Reading the interface of a minibinder against a bacterial SCP orthologue domain

The target is a bacterial SCP orthologue domain-containing protein from Micromonosporaceae, possibly a single domain of it: MPCRTGRARPRANVGNPTGGSYRPVVSSPHIKSAAVTAALVALDEGRTPERPVLRDAVRTLLATLAERAPGRSVEVRVPPYGAVQCIPGPRHTRGTPPNVVEMSPEVWLALASGRLEWGTAITEGRVRVSGTRADLSAHLPLELG

The starting design is a 78-residue minibinder: MEELLEFLARMIEEDLRRGREPDERRVYRIIRRLRGEYREDASDYAGFIFYMLRMGSYPAALEYYRQFVEAVRELNAQ

Backbone model:
Amino acid sequence: MPCRTGRARPRANVGNPTGGSYRPVVSSPHIKSAAVTAALVALDEGRTPERPVLRDAVRTLLATLAERAPGRSVEVRVPPYGAVQCIPGPRHTRGTPPNVVEMSPEVWLALASGRLEWGTAITEGRVRVSGTRADLSAHLPLELG
Amino acid sequence: MEELLEFLARMIEEDLRRGREPDERRVYRIIRRLRGEYREDASDYAGFIFYMLRMGSYPAALEYYRQFVEAVRELNAQ
């Protein structure tokens, strides 16, 4: 069923994180990304980051989540910029992902950076969850500095 | 420009309603006729929608596409 000769596949969202060597270093296992830094500054100032900055920041943080919590049991979606599968557990191959978390780019930035707590995001309806294991609390924040 | 995006939205909605995956080549051919920032935004959304479709999330893909169309309409009204 699957095989589609997609020609104009957009440059990948982070279904395949660019794996690199990561070493716990000193005070910060943080992502060194100008986009993430700039996006968080904008968020703190009550501004919306410029679209390319927001896009890069969202994708970088999703890749970081998938790298730190590898697996295919939960799909995290941040439209329109990207989605990843992460977290160990029952693997779903093709068809319906078993557990889904969806949120806006700004909510994702806030959760990943620790500016918003997972439980608060759930209680306030700021994320959509589907499935019994759609829970990112053990993996947030991503400790961005 | 709005007319082209409406056509694109209806095409994708119909395919999804019938349980069919939209033709990716046809969708991108339509997007190619958009200009500037609309093309980039439409490309981002199309990529996201096709990723969702490959993961089997058909109703969600349609809802995201409707949100995209509405956002573009607001830009066109300025």

The site centres on the target's strands and loop from Glu75 to Gln85, with Glu102 and the helical residues Arg51, Arg55 and Arg59 nearby. The binder faces it mainly with helices 3 and 4 and the loop between them. All structures and binding effects described here are computed, not measured. Each variant adds one substitution to the parent, the best design so far, and is compared with it.

What happens with Tyr51Leu, in the binder's helix 3? It is predicted to stabilize the complex, and this variant becomes the parent. Tyrosine rests against the target's Ala83, while leucine reaches both Ala83 and Gly82. These residues offer a small, fairly flat surface, which a compact nonpolar side chain may fit more easily.

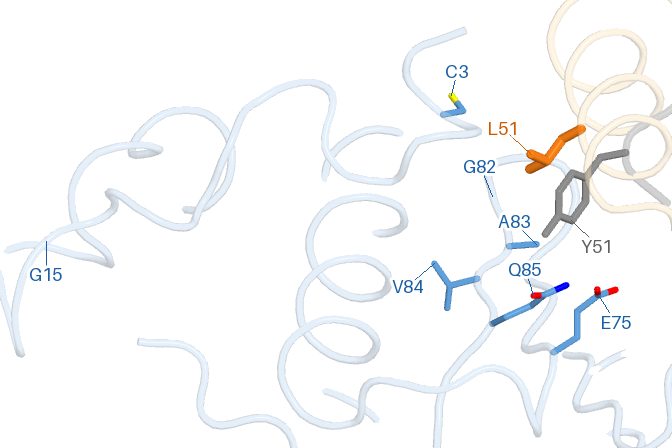
Tyr51Leu, with the old side chain in gray, the new in orange, and target residues including Gly82 and Ala83 in blue. Dashes in these pictures mark polar contacts in a single prediction; the text follows the consensus of the predictions, so the two can differ.

How does Phe48Val, one turn back along the helix, compare? It is predicted to destabilize the complex greatly, so the parent stays. Phenylalanine covers the target's Val78, Pro79, Pro80 and Gly82, whereas with valine the binder cannot be placed reliably. Valine is probably too small to cover this nonpolar patch.

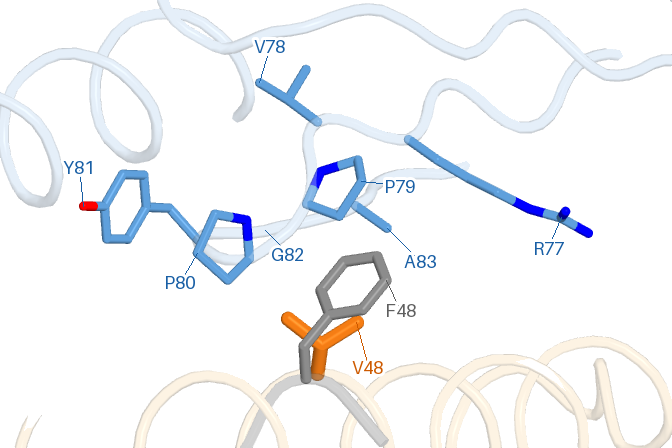
Phe48Val beside the target stretch from Arg77 to Ala83.

What about a larger side chain there, with Phe48Trp? This too is predicted to destabilize the complex severely, and it is set aside. The packing of phenylalanine around the target's prolines gives way to an uncertain binding arrangement. Taken with valine, this suggests a limited range of acceptable sizes.

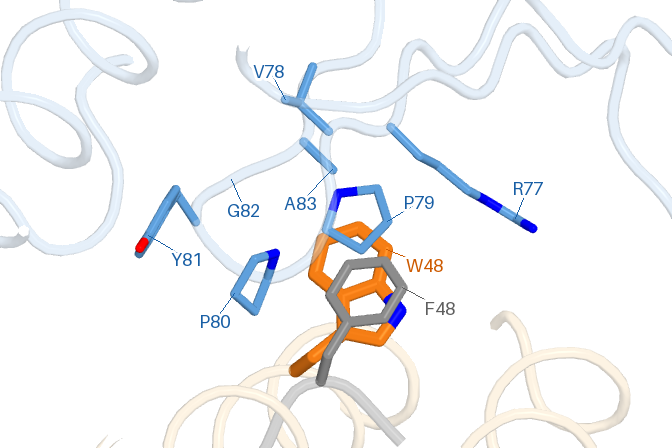
Phe48Trp with target residues including Val78, Pro79, Pro80 and Gly82.

What does Ser57Arg do in the binder's loop between helices 3 and 4? It is predicted to stabilize the complex and is carried forward. Serine's hydrogen bond to the target's Glu75 becomes a salt bridge, and the binder's Tyr64 gains contact with the target's Arg77. The new arginine also lies near the positive charge of Arg77, but the gains apparently outweigh that repulsion.

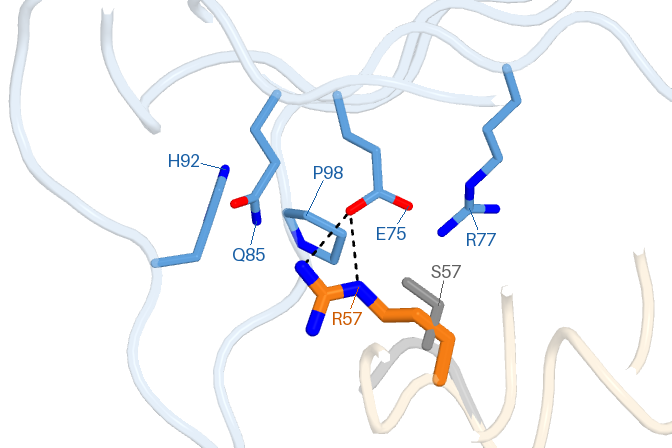
Ser57Arg near the target's Glu75, Arg77 and Pro98.

What if that charge is reversed, with Arg57Glu? The reversal is predicted to destabilize the complex, and arginine stays. Glutamate forms a salt bridge with the target's Arg77 but presses against the negative Glu75. Either side chain thus meets both attraction and repulsion, and complementing Glu75 seems to matter more from this position.

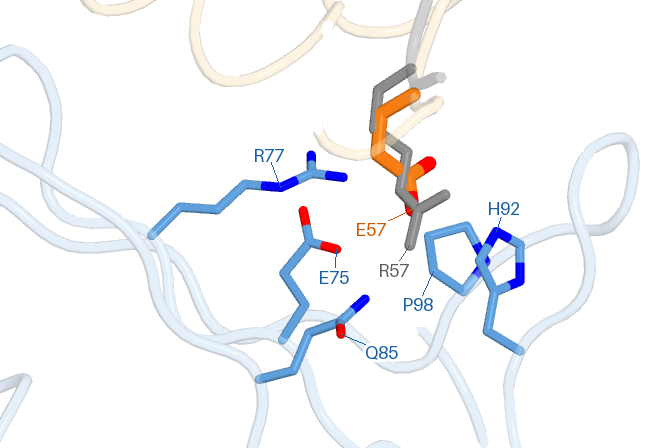
Arg57Glu with target residues including Glu75 and Arg77.

How does Tyr64Glu, in the binder's helix 4, fare? It is predicted to destabilize the complex and is dropped. Tyrosine lies against the target's Arg77, Pro79 and Glu102 and hydrogen bonds to Glu102, while glutamate only grazes Pro79 and Pro80. The likely cost is the loss of both the ring's surface and a hydroxyl that can donate to an acidic partner.

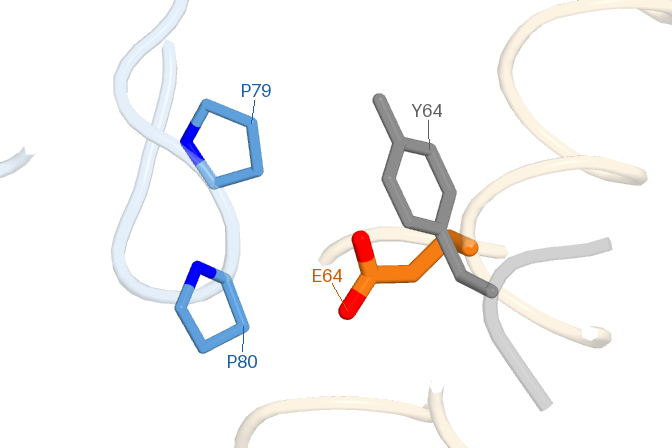
Tyr64Glu near the target's Pro79 and Pro80, with the old binder laid onto the new pose.

What follows from Met55Thr, at the end of the binder's helix 3? The substitution is predicted to destabilize the complex, leaving the parent unchanged. Methionine extends to the target's Glu75 and Gln85, whereas threonine makes only glancing contact with Arg94 and Gly95. The shorter side chain probably cannot span the distance to the strands.

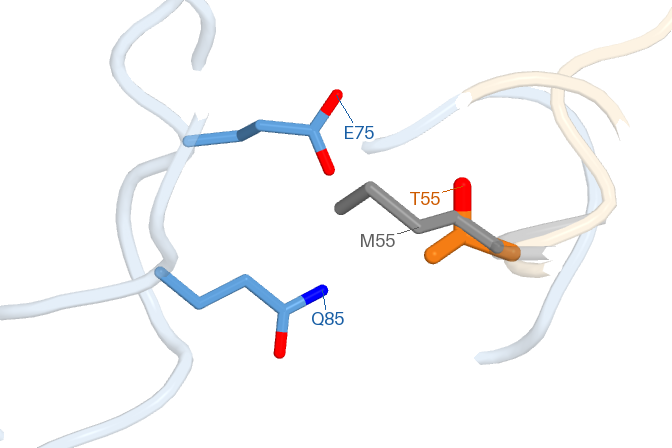
Met55Thr with the target's Glu75 and Gln85.

How does the binder's loop respond to an aromatic residue, with Arg57Tyr? This is predicted to destabilize the complex strongly and is not kept. Tyrosine cannot replace arginine's salt bridge to the target's Glu75, and no dependable bound structure emerges. Serine also lacked a charge yet had a defined contact, so the rigid ring may be an added difficulty.

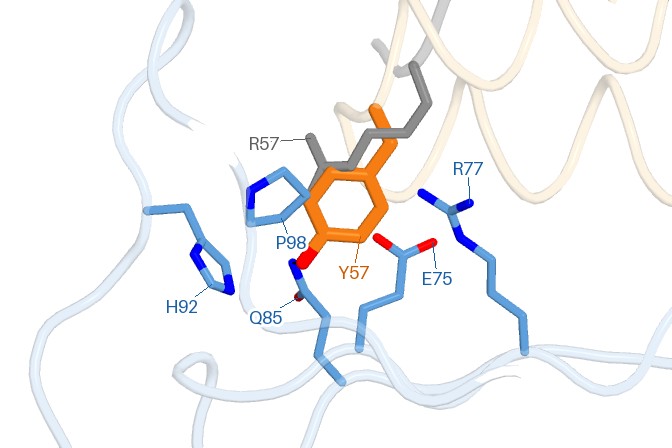
Arg57Tyr among target residues including Glu75, Arg77 and His92.

Back in helix 3, what is the effect of Phe48Leu? It is predicted to destabilize the complex, less drastically than valine or tryptophan, and phenylalanine remains. Leucine still meets the target's Pro79, Pro80 and Gly82, and the binder's Asp44 even gains a salt bridge to the target's Arg59. The contacts therefore do not explain the loss, though the closeness of the fit may differ.

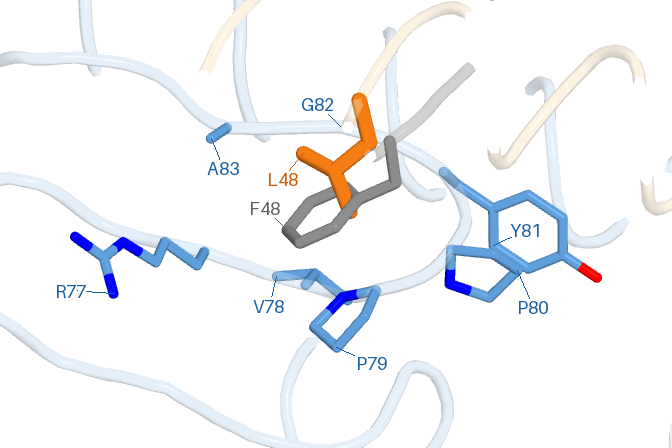
Phe48Leu beside target residues including Pro79, Pro80 and Gly82.

What does Ala60Gln do near the start of the binder's helix 4? It is predicted to destabilize the complex by a wide margin, so alanine stays. Both side chains only brush the target's Arg77, but with glutamine the binder sits differently on the target. The parent's arrangement may leave too little room for a longer side chain.

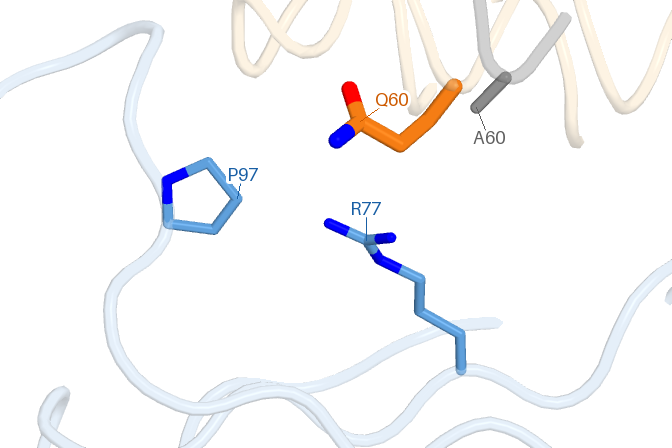
Ala60Gln near the target's Arg77 and Pro97, with the old binder superimposed on the new pose.

Further along that helix, how does Phe68Ile compare? It is predicted to destabilize the complex and is discarded. Neither residue keeps a steady contact with the target, so the interface offers no direct explanation. Phenylalanine might instead support the packing of the binder's own helices.

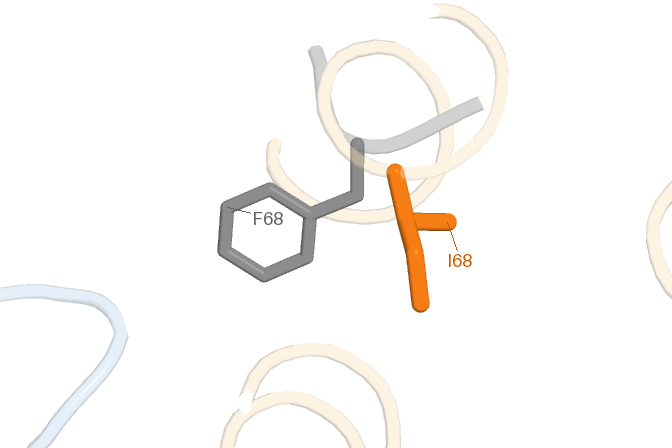
Phe68Ile, with the old binder laid onto the new pose and no target residue close enough to draw.

What happens when Asp41Leu removes a charge from the binder's helix 3? The change is predicted to stabilize the complex, giving a new parent. Aspartate forms a salt bridge with the target's Arg51, and leucine lies against that same arginine, while the binder's Leu51 loses contact with the target's Gly82. An exposed salt bridge competes with water, so covering the hydrocarbon part of arginine may be worth more here. Leucine also generally suits a helix better than aspartate.

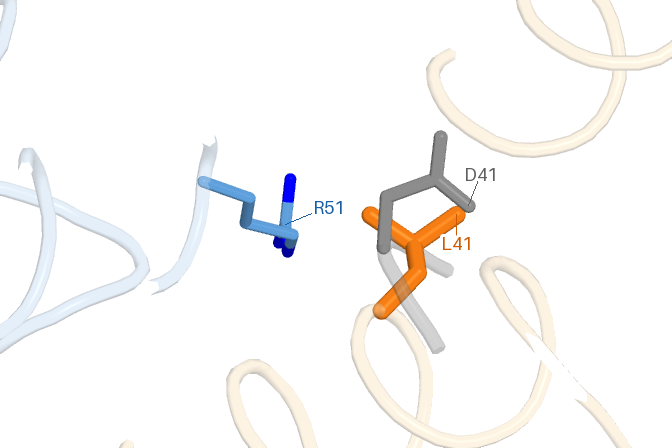
Asp41Leu next to the target's Arg51.

How does Met55Trp fare at the end of the same helix? It is predicted to stabilize the complex and joins the parent. Tryptophan keeps methionine's contacts with the target's Glu75 and Gln85 and adds Arg7, Ala83 and Val84. Together with the threonine result, this suggests that the position rewards reach and a broad surface laid over the strands.

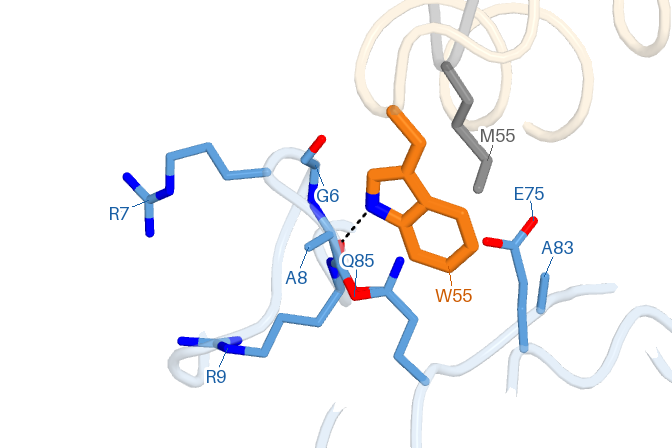
Met55Trp with target residues including Arg7, Glu75, Ala83 and Gln85.

What comes of Pro59Asp, at the start of the binder's helix 4? It is predicted to leave the stability of the complex about the same, and the parent keeps proline. Neither side chain engages the target consistently, which fits the lack of effect.

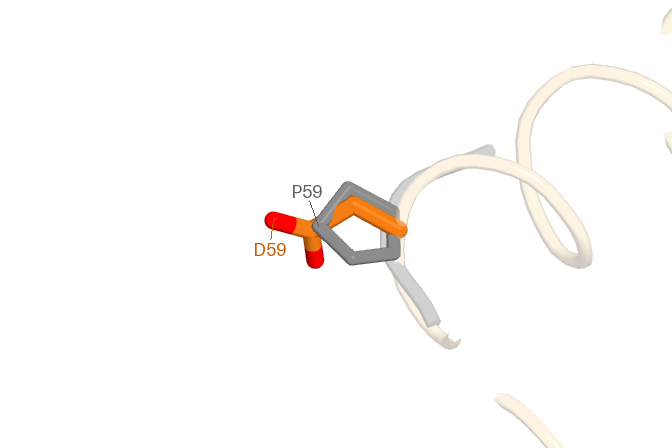
Pro59Asp, with no target residue near enough to be shown.

What is the effect of Tyr65Ser, also in helix 4? It is predicted to stabilize the complex and is carried forward. Neither tyrosine nor serine has a lasting contact with the target, so the contacts leave the gain unexplained. An indirect effect on how the binder's helices settle is possible.

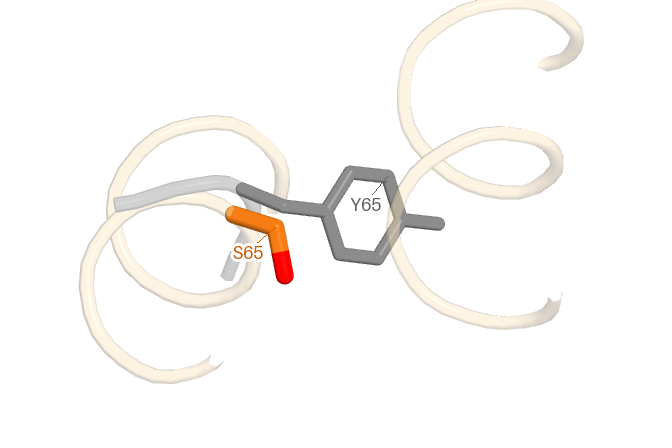
Tyr65Ser, with no target residue within drawing range.

How does Phe48Ile behave in helix 3 of this parent? It is predicted neither to stabilize nor to destabilize the complex appreciably, so phenylalanine is retained. Isoleucine keeps the target's Pro79, Pro80 and Gly82 but gives up Arg77, Val78 and Ala83. The binder also shifts, and its Tyr64 loses contact with the target's Arg77. The shift may compensate, although the contacts do not show how. A ring thus appears dispensable here, but leucine was tried in an earlier parent, so the two isomers cannot be compared directly.

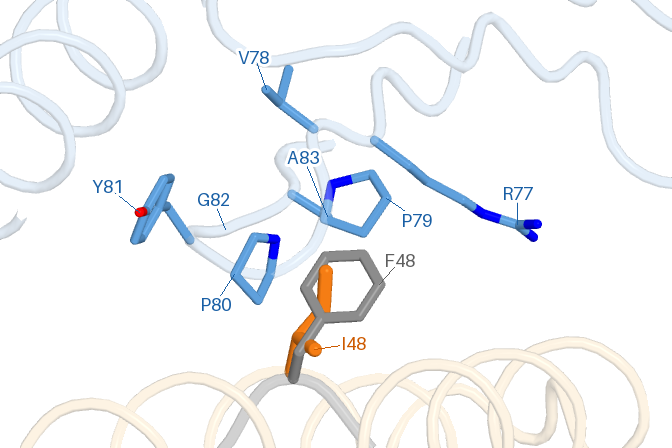
Phe48Ile beside the target stretch from Arg77 to Ala83.

The best design overall carries Asp41Leu/Tyr51Leu/Met55Trp/Ser57Arg/Tyr65Ser and is predicted to form a far more stable complex than the starting design, with a confidently modelled interface: MEELLEFLARMIEEDLRRGREPDERRVYRIIRRLRGEYRELASDYAGFIFLMLRWGRYPAALEYSRQFVEAVRELNAQ

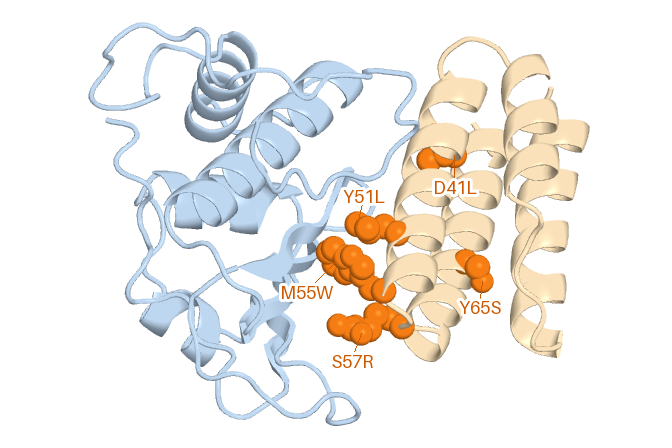
The whole final complex, with the target in pale blue, the binder in pale orange and the side chains that differ from the start as orange spheres.

For this target, the predictions favor a largely nonpolar face on the binder's helix 3. At its centre, Phe48 covers the target's Arg77 to Pro80, Gly82 and Ala83, with isoleucine a comparable alternative in the final design. Around it they favor a compact leucine at 51 against the target's Ala83, a broad tryptophan at 55 over Glu75 and Ala83 to Gln85, and leucine at 41 against Arg51.

Beside this face, they favor a positive residue at binder position 57 to pair with the target's Glu75, and tyrosine at 64 to lie on Arg77 and Pro79 and hydrogen bond to Glu102. The final model also places the binder's Glu40, Asp44 and Glu63 in salt bridges with target arginines, though no variant tests them. Away from the interface, serine at 65 and phenylalanine at 68 are preferred for reasons that remain unclear. The predictions argue most strongly against valine or tryptophan at 48, tyrosine at 57 and glutamine in place of the small Ala60, and also against leucine at 48, threonine at 55, glutamate at 57 or 64, and isoleucine at 68.